Designing a minibinder against ribosomal protein uL14m

The target was uL14m, a protein of the large subunit of the mitochondrial ribosome: MLDFLFLRSVPGTSGSLGAIQKMTRVRVVDNSALGNTPYHRPPRCIHVYNKSGVGKVGDQILLAIRGQKKKALIVGHRMPGSRMTPRFDSNNVVLIEDNGNPVGTRIKTPIPTSLRKREGEYSKVLAIAQNFV

The starting design was a 64-residue minibinder: SDDDYELDPNASIEDMIAFLRKVLRNYRRFIRNPAYSREERAIFRDEYRFYRRLYLRALRERAQ

Predicted complex (target, then binder):
Amino acid sequence: MLDFLFLRSVPGTSGSLGAIQKMTRVRVVDNSALGNTPYHRPPRCIHVYNKSGVGKVGDQILLAIRGQKKKALIVGHRMPGSRMTPRFDSNNVVLIEDNGNPVGTRIKTPIPTSLRKREGEYSKVLAIAQNFV
Amino acid sequence: SDDDYELDPNASIEDMIAFLRKVLRNYRRFIRNPAYSREERAIFRDEYRFYRRLYLRALRERAQ
């Protein structure tokens, strides 16, 4: 098997900054094929769809992933959020289509309960979540 | 499904090379697209260089 291990040896480490912004590497936590291929280093954020350029839970970002651009929804980050939001060990995202629907069929990690406030926007993402924290 | 990038664990070296060619073609197209900012194109350029290294290695392994 060719260089398969080189792709796998690039861990899902999001870098030392903890914030999700341009250049930040992220961890895809859904079961989508695009987010889980072995020939893929951690995706890199190329754009944050908000005015500040720093992504929080519920914000959309654009990723460079395996020769594609793909939107993703932030479902966790290492940077401390507002008082009522949890801090995660990594910068976690779920791949989405332009309409906000998830690409995968299951989210493998707990996601913040605060995201339930966005049910009108992300009902299908919330439907594939298994646990909330 | 037809955009499935997950490679079969039994994939041949030819399948790997074809996959890497597709990735490189796409990132080259993004690098050349003026709709992206200079910073965004730099990100695509970094991704291109990474996959180009894998591609060249795959060609060497096929030659062995």

The site on the target combined strand residues (R44, C45, I46, A64, I65, Q68 and K69) with loop residues (K22, M23, R25, Y39, H40, R41, R66 and G67). The binder approached it with two helices, the first lying along target R66 to K69 and the second crossing M23, R41, R44 and I46.

All structures and effects on binding here were computed from a model's assessment of the interface, and none was measured. Each mutant was built from and compared with the reference, the best design up to that point. Substituted positions always belong to the binder.

Mutant 1. E47W replaced a second-helix glutamate that formed salt bridges with target R25 and R41. With E47W in place, the binder was predicted to underperform the reference, still the starting design. No reliable binding pose emerged. Tryptophan is bulky and uncharged, so it probably left the two arginines without an adequate partner.

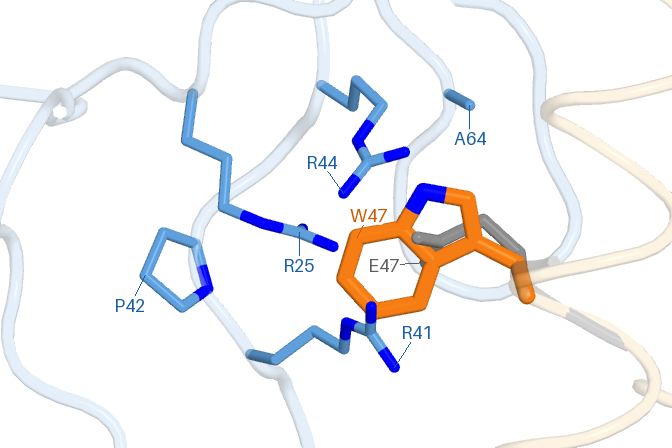
E47W overlaid on the earlier pose near target R25, R41 and R44, with the old side chain gray, the new one orange and target residues blue, as in all close-ups. Throughout, dashed lines are the polar contacts of just the one model drawn; only those that persist from model to model count as bonds in the text.

Mutant 2. M16R+F30A+I43F changed three hydrophobic contacts: M16 lay against target Y39, F30 against G67, Q68 and K69, and I43 against M23, R44 and I46. The combination was expected to make a looser binder than the reference. The model could not place it with confidence. Added positive charge, a lost ring or crowding at position 43 could each have been responsible.

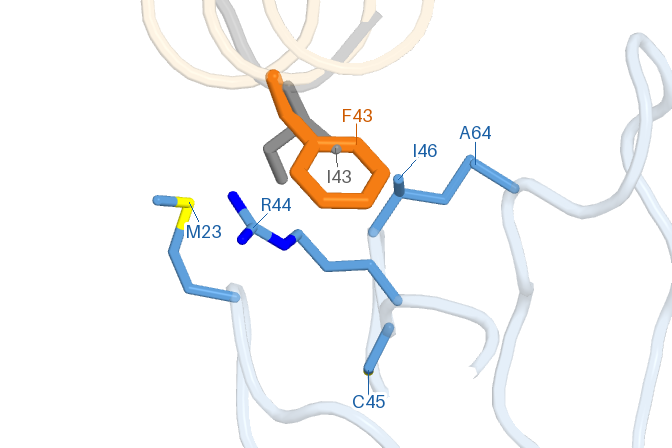
I43F overlaid on the earlier pose near target M23, R44 and I46.

Mutant 3. Y27K replaced a first-helix tyrosine that hydrogen-bonded to the backbone of target I65, R66 and G67 and rested against the last two. In this mutant, predicted recognition of the target was poorer, and the pose was uncertain. A flexible lysine presumably could not reproduce the way a rigid ring holds a hydroxyl against the backbone.

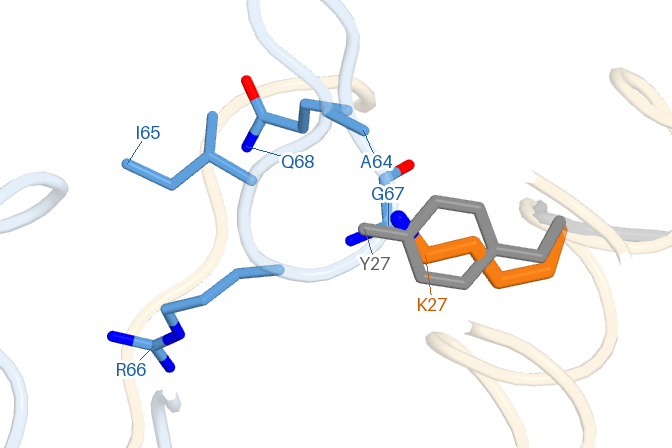
Y27K overlaid on the earlier pose near target I65, R66 and G67.

Mutant 4. R57I altered a residue late in the second helix that had no steady contact with the target. With R57I in place, the binder fell below the reference in the prediction and had no dependable pose. The contacts did not explain this, although an effect on the helix itself was possible.

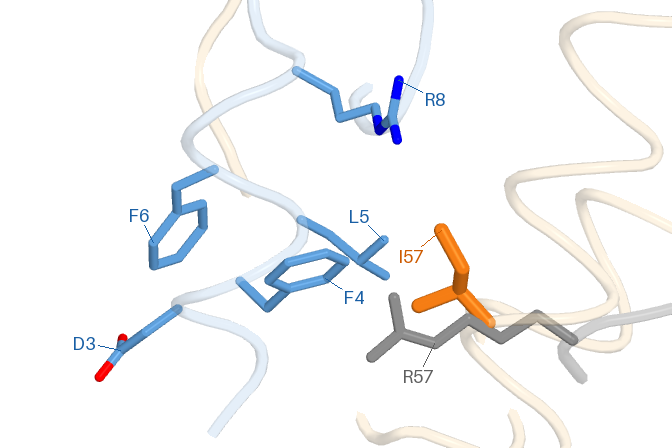
R57I near target F4, L5 and F6.

Mutant 5. E40N shortened and neutralized a second-helix glutamate that only grazed target K22, I46 and H47. It likely made the binder tighter, according to the model, and became part of the reference. N40 packed against I46, while a shift in pose separated binder F44 from target K69 and binder F50 from target L7. A small neutral amide may have sat more comfortably than a carboxylate beside hydrophobic I46.

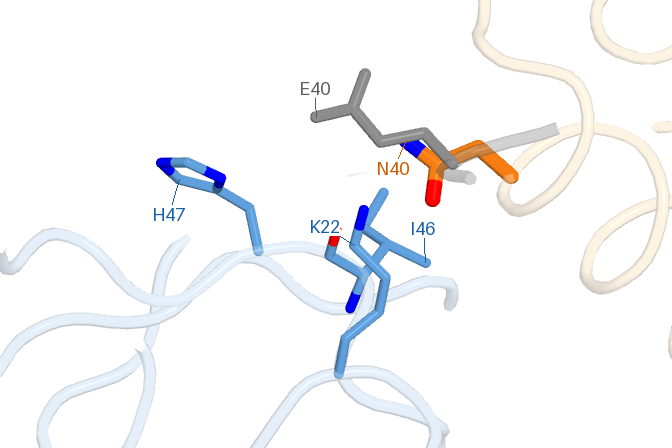
E40N near target K22, I46 and H47.

Mutant 6. Y5G+F30L+N40T changed Y5, a loop residue touching target Q68, along with F30 on G67 to K69 and the new N40 on I46. Modelled recognition was poorer than for the reference. G5 had no steady contact, L30 only brushed G67 and Q68, and binder N26 lost its hydrogen bond to G67 as the pose moved. T40 kept I46 and added a hydrogen bond to K22. Losing two aromatic rings may have outweighed that gain, but no substitution was isolated.

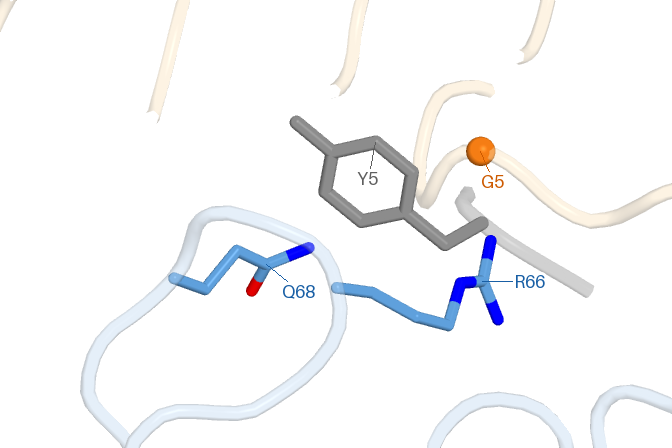
Y5G near target R66 and Q68.

Mutant 7. Y5F+E47L+R57K removed the hydroxyl from the tyrosine on target Q68, the acid paired with R25 and R41, and an arginine that now skimmed M1. With all three in place, the binder was predicted to fall far short of the reference. No trustworthy pose was found. E47L was the natural suspect, being the least conservative substitution, though the other two may have contributed.

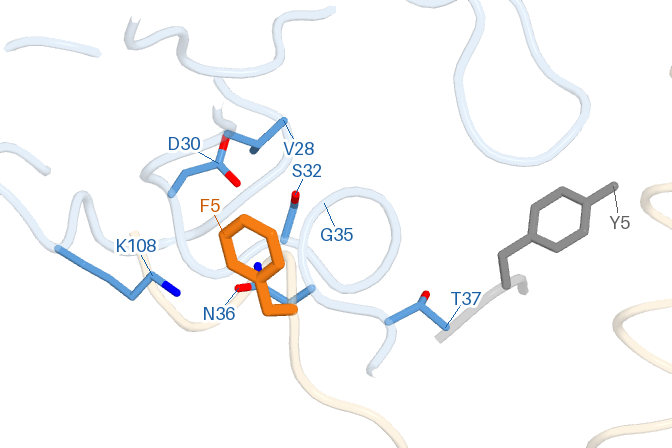
Y5F overlaid on the earlier pose near target D30, N36 and T37.

Mutant 8. D46N turned an aspartate salt-bridged to target R25 and R41 into its neutral amide. This was expected to loosen binding relative to the reference. N46 managed only a hydrogen bond to R41. Because the two side chains are almost the same shape, the comparison pointed to the negative charge as the useful feature.

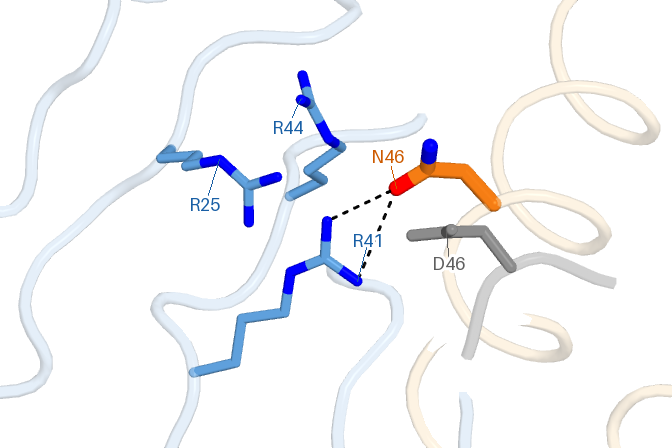
D46N near target R25, R41 and R44.

Mutant 9. E47K reversed the charge of the neighboring glutamate, also paired with target R25 and R41. In this mutant, computed recognition was far poorer, and the binder could not be positioned reliably. Lysine probably exchanged attraction to the arginines for repulsion.

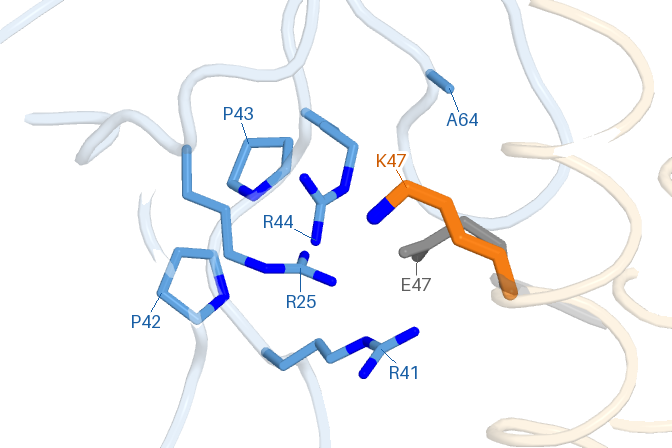
E47K overlaid on the earlier pose near target R25, R41 and R44.

Mutant 10. R57W put a large ring in place of the arginine that lightly touched target M1. With R57W in place, the binder was predicted to do worse than the reference. The pose shifted, and W57 made only glancing contact with target L2. As with isoleucine, a hydrophobic replacement brought no benefit, and the contacts offered no clear reason for the decline.

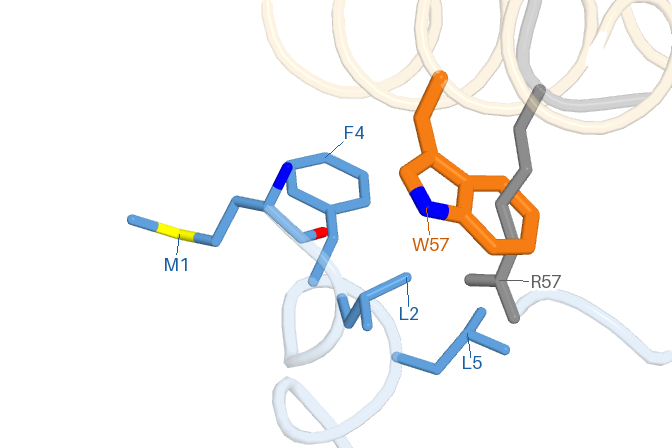
R57W near target M1, L2 and F4.

Mutant 11. Y36E replaced a tyrosine in the loop between the helices that hydrogen-bonded to and lay against target K69. The model indicated a tighter binder than the reference, and Y36E was carried forward. E36 formed a salt bridge with K69. In the adjusted pose, binder F44 regained K69 and binder L54 reached target L5. A full negative charge apparently suited the lysine better than a hydroxyl did.

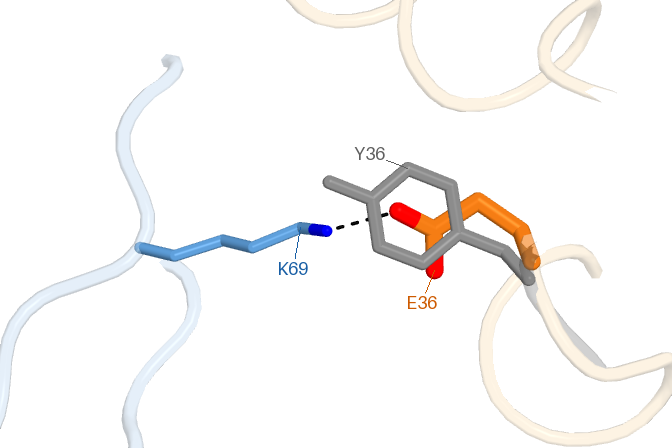
Y36E beside target K69.

Mutant 12. A42W enlarged a second-helix alanine that had no steady target contact. Predicted recognition was better, and this mutant became the reference. W42 packed against target M23. The pose moved, bringing binder N40 against I46 and F50 against Y39, while binder M16 and L54 left target L2 and L5. The indole probably reached hydrophobic surface that alanine was too short to cover.

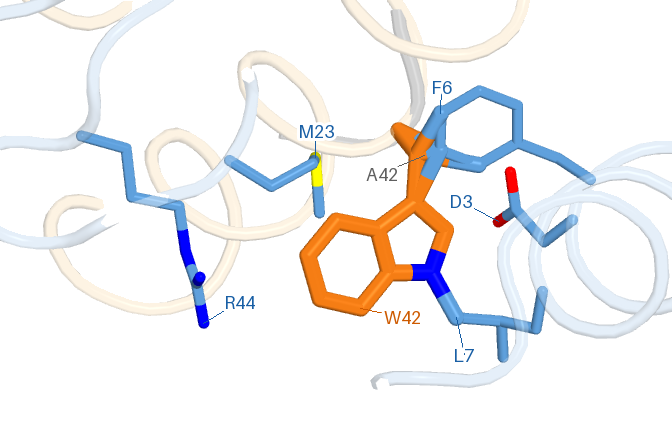
A42W near target M23 and R44, with the old binder overlaid on the new pose.

Mutant 13. L7V+F30M+F44H changed a loop leucine with no steady contact and two phenylalanines, F30 on target G67 to K69 and F44 on I46, A64 and K69. With these in place, the binder was predicted to perform far below the reference. V7 touched target P38, M30 lost Q68, and H44 barely reached A64 and K69. Binder D46 and E47 gained salt bridges to R44, but N26 and Y27 each lost a backbone hydrogen bond. Disrupted packing at the two phenylalanine positions was a plausible cause, though blame could not be divided.

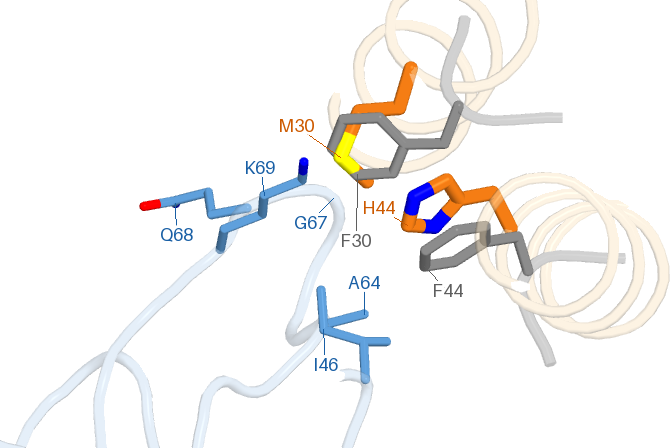
F30M and F44H near target I46, A64, G67, Q68 and K69.

Mutant 14. D8A removed an acid from the binder's N-terminal loop, where it had no steady target contact. It was expected to leave the binder neither tighter nor looser, and the reference was unchanged. A8 stayed clear of the target too, which probably explained the indifference.

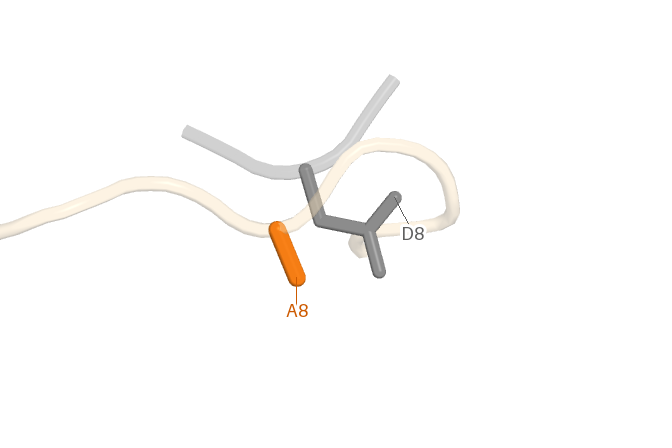
D8A, with the old binder overlaid on the new pose and no target residue close enough to draw.

Mutant 15. Y27H put a smaller ring in place of the tyrosine bonded to the backbone of target I65, R66 and G67. Modelled recognition was poorer. H27 still packed on R66 and G67 but hydrogen-bonded only to G67. The shifted pose added some contacts elsewhere, yet binder N26 lost its bond to G67 and F44 left I46. Like lysine, histidine seemed unable to match tyrosine's combination of ring and far-reaching hydroxyl.

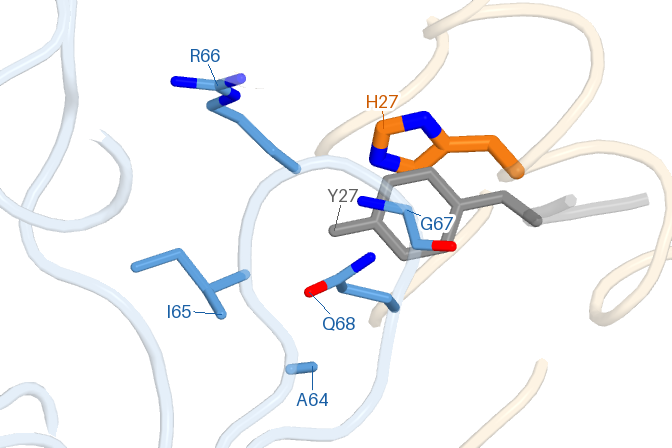
Y27H near target I65, R66 and G67.

Mutant 16. D4H changed another N-terminal aspartate without a steady contact. With D4H in place, the binder matched the reference in the prediction, and the substitution was not kept. The pose moved, but H4 found no lasting partner, suggesting that this position contributed little.

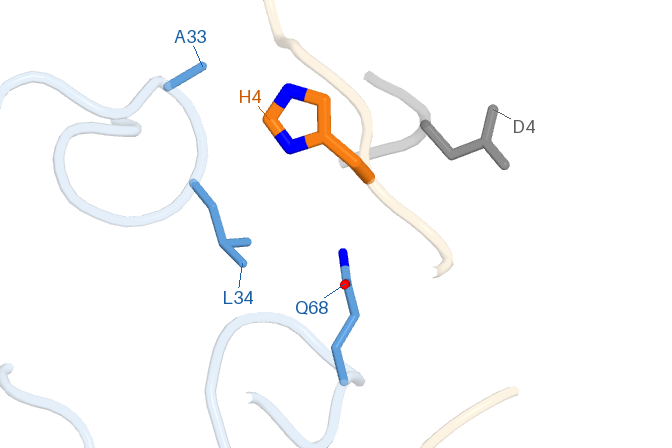
D4H near target A33, L34 and Q68, with the old binder overlaid on the new pose.

Mutant 17. L7R+D8A+L54G changed two loop residues without steady contacts and a second-helix leucine that now rested on target Y39. Together they were predicted to make a tighter binder, and all three entered the reference. A8 took up contact with Y39, while R7 and G54 had no steady partners. In the new pose binder V23 gained G67, F50 left Y39, and Y27 lost its bond to I65 and its packing on R66. D8A alone had been neutral, so the gain presumably required one or both of the others, perhaps by letting the loop approach Y39.

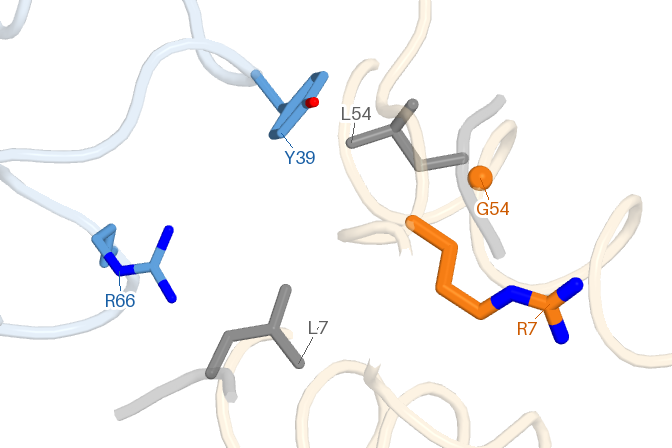
L54G and L7R near target Y39 and R66.

Mutant 18. E47I placed a branched hydrophobic residue where the glutamate now paired with target R41 alone. In this mutant, predicted recognition was far poorer. I47 packed on target R44, and the shifted pose gave binder D2 a salt bridge to R25, but A8 left Y39, V23 left G67 and Y27 lost its bond to R66. As with the other replacements at position 47, the missing negative charge was the likeliest cause.

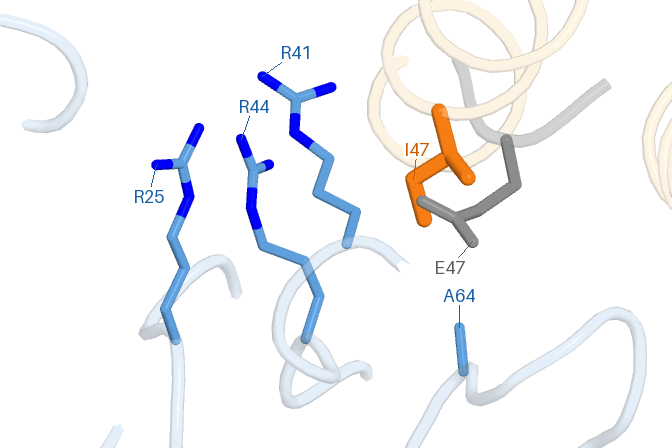
E47I near target R25, R41 and R44.

The best design overall was mutant 17, which carried L7R+D8A+Y36E+E40N+A42W+L54G. It was predicted to bind far better than the starting design, with a confidently modelled interface.

Its sequence was: SDDDYERAPNASIEDMIAFLRKVLRNYRRFIRNPAESRENRWIFRDEYRFYRRGYLRALRERAQ

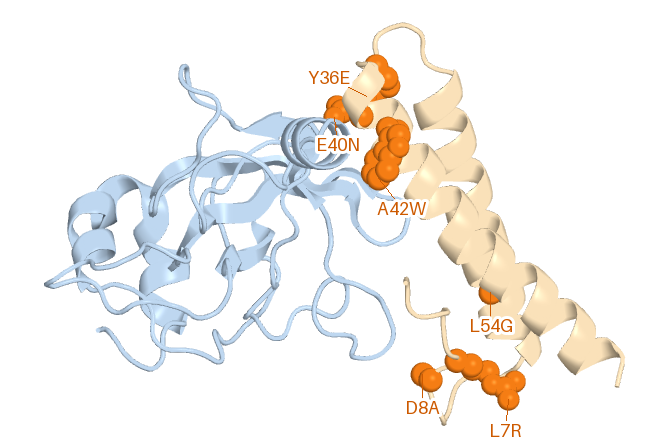
The final complex, with the target pale blue, the binder pale orange and side chains that differ from the start shown as orange spheres.

The predictions favored a binder that met this target's positive charges with acids: E47 and D46 at target R41, and E36 at target K69. They also favored tyrosine at binder position 27, which joined N26 in hydrogen-bonding to the backbone of the target's R66 and G67 loop, with F19 and V23 packed alongside.

Between these polar anchors, the favored design placed tryptophan at 42 against target M23 and a small neutral asparagine at 40 against I46. F30 covered target G67 to K69, I43 covered M23, R44 and I46, and F44 covered I46, A64 and K69. These three hydrophobic residues looked worth keeping, although they were only ever changed in combinations.

The predictions argued against a hydrophobic or positive residue at 47, neutralizing 46, lysine or histidine at 27, and isoleucine or tryptophan at 57. Single substitutions at positions 4 and 8 made little predicted difference.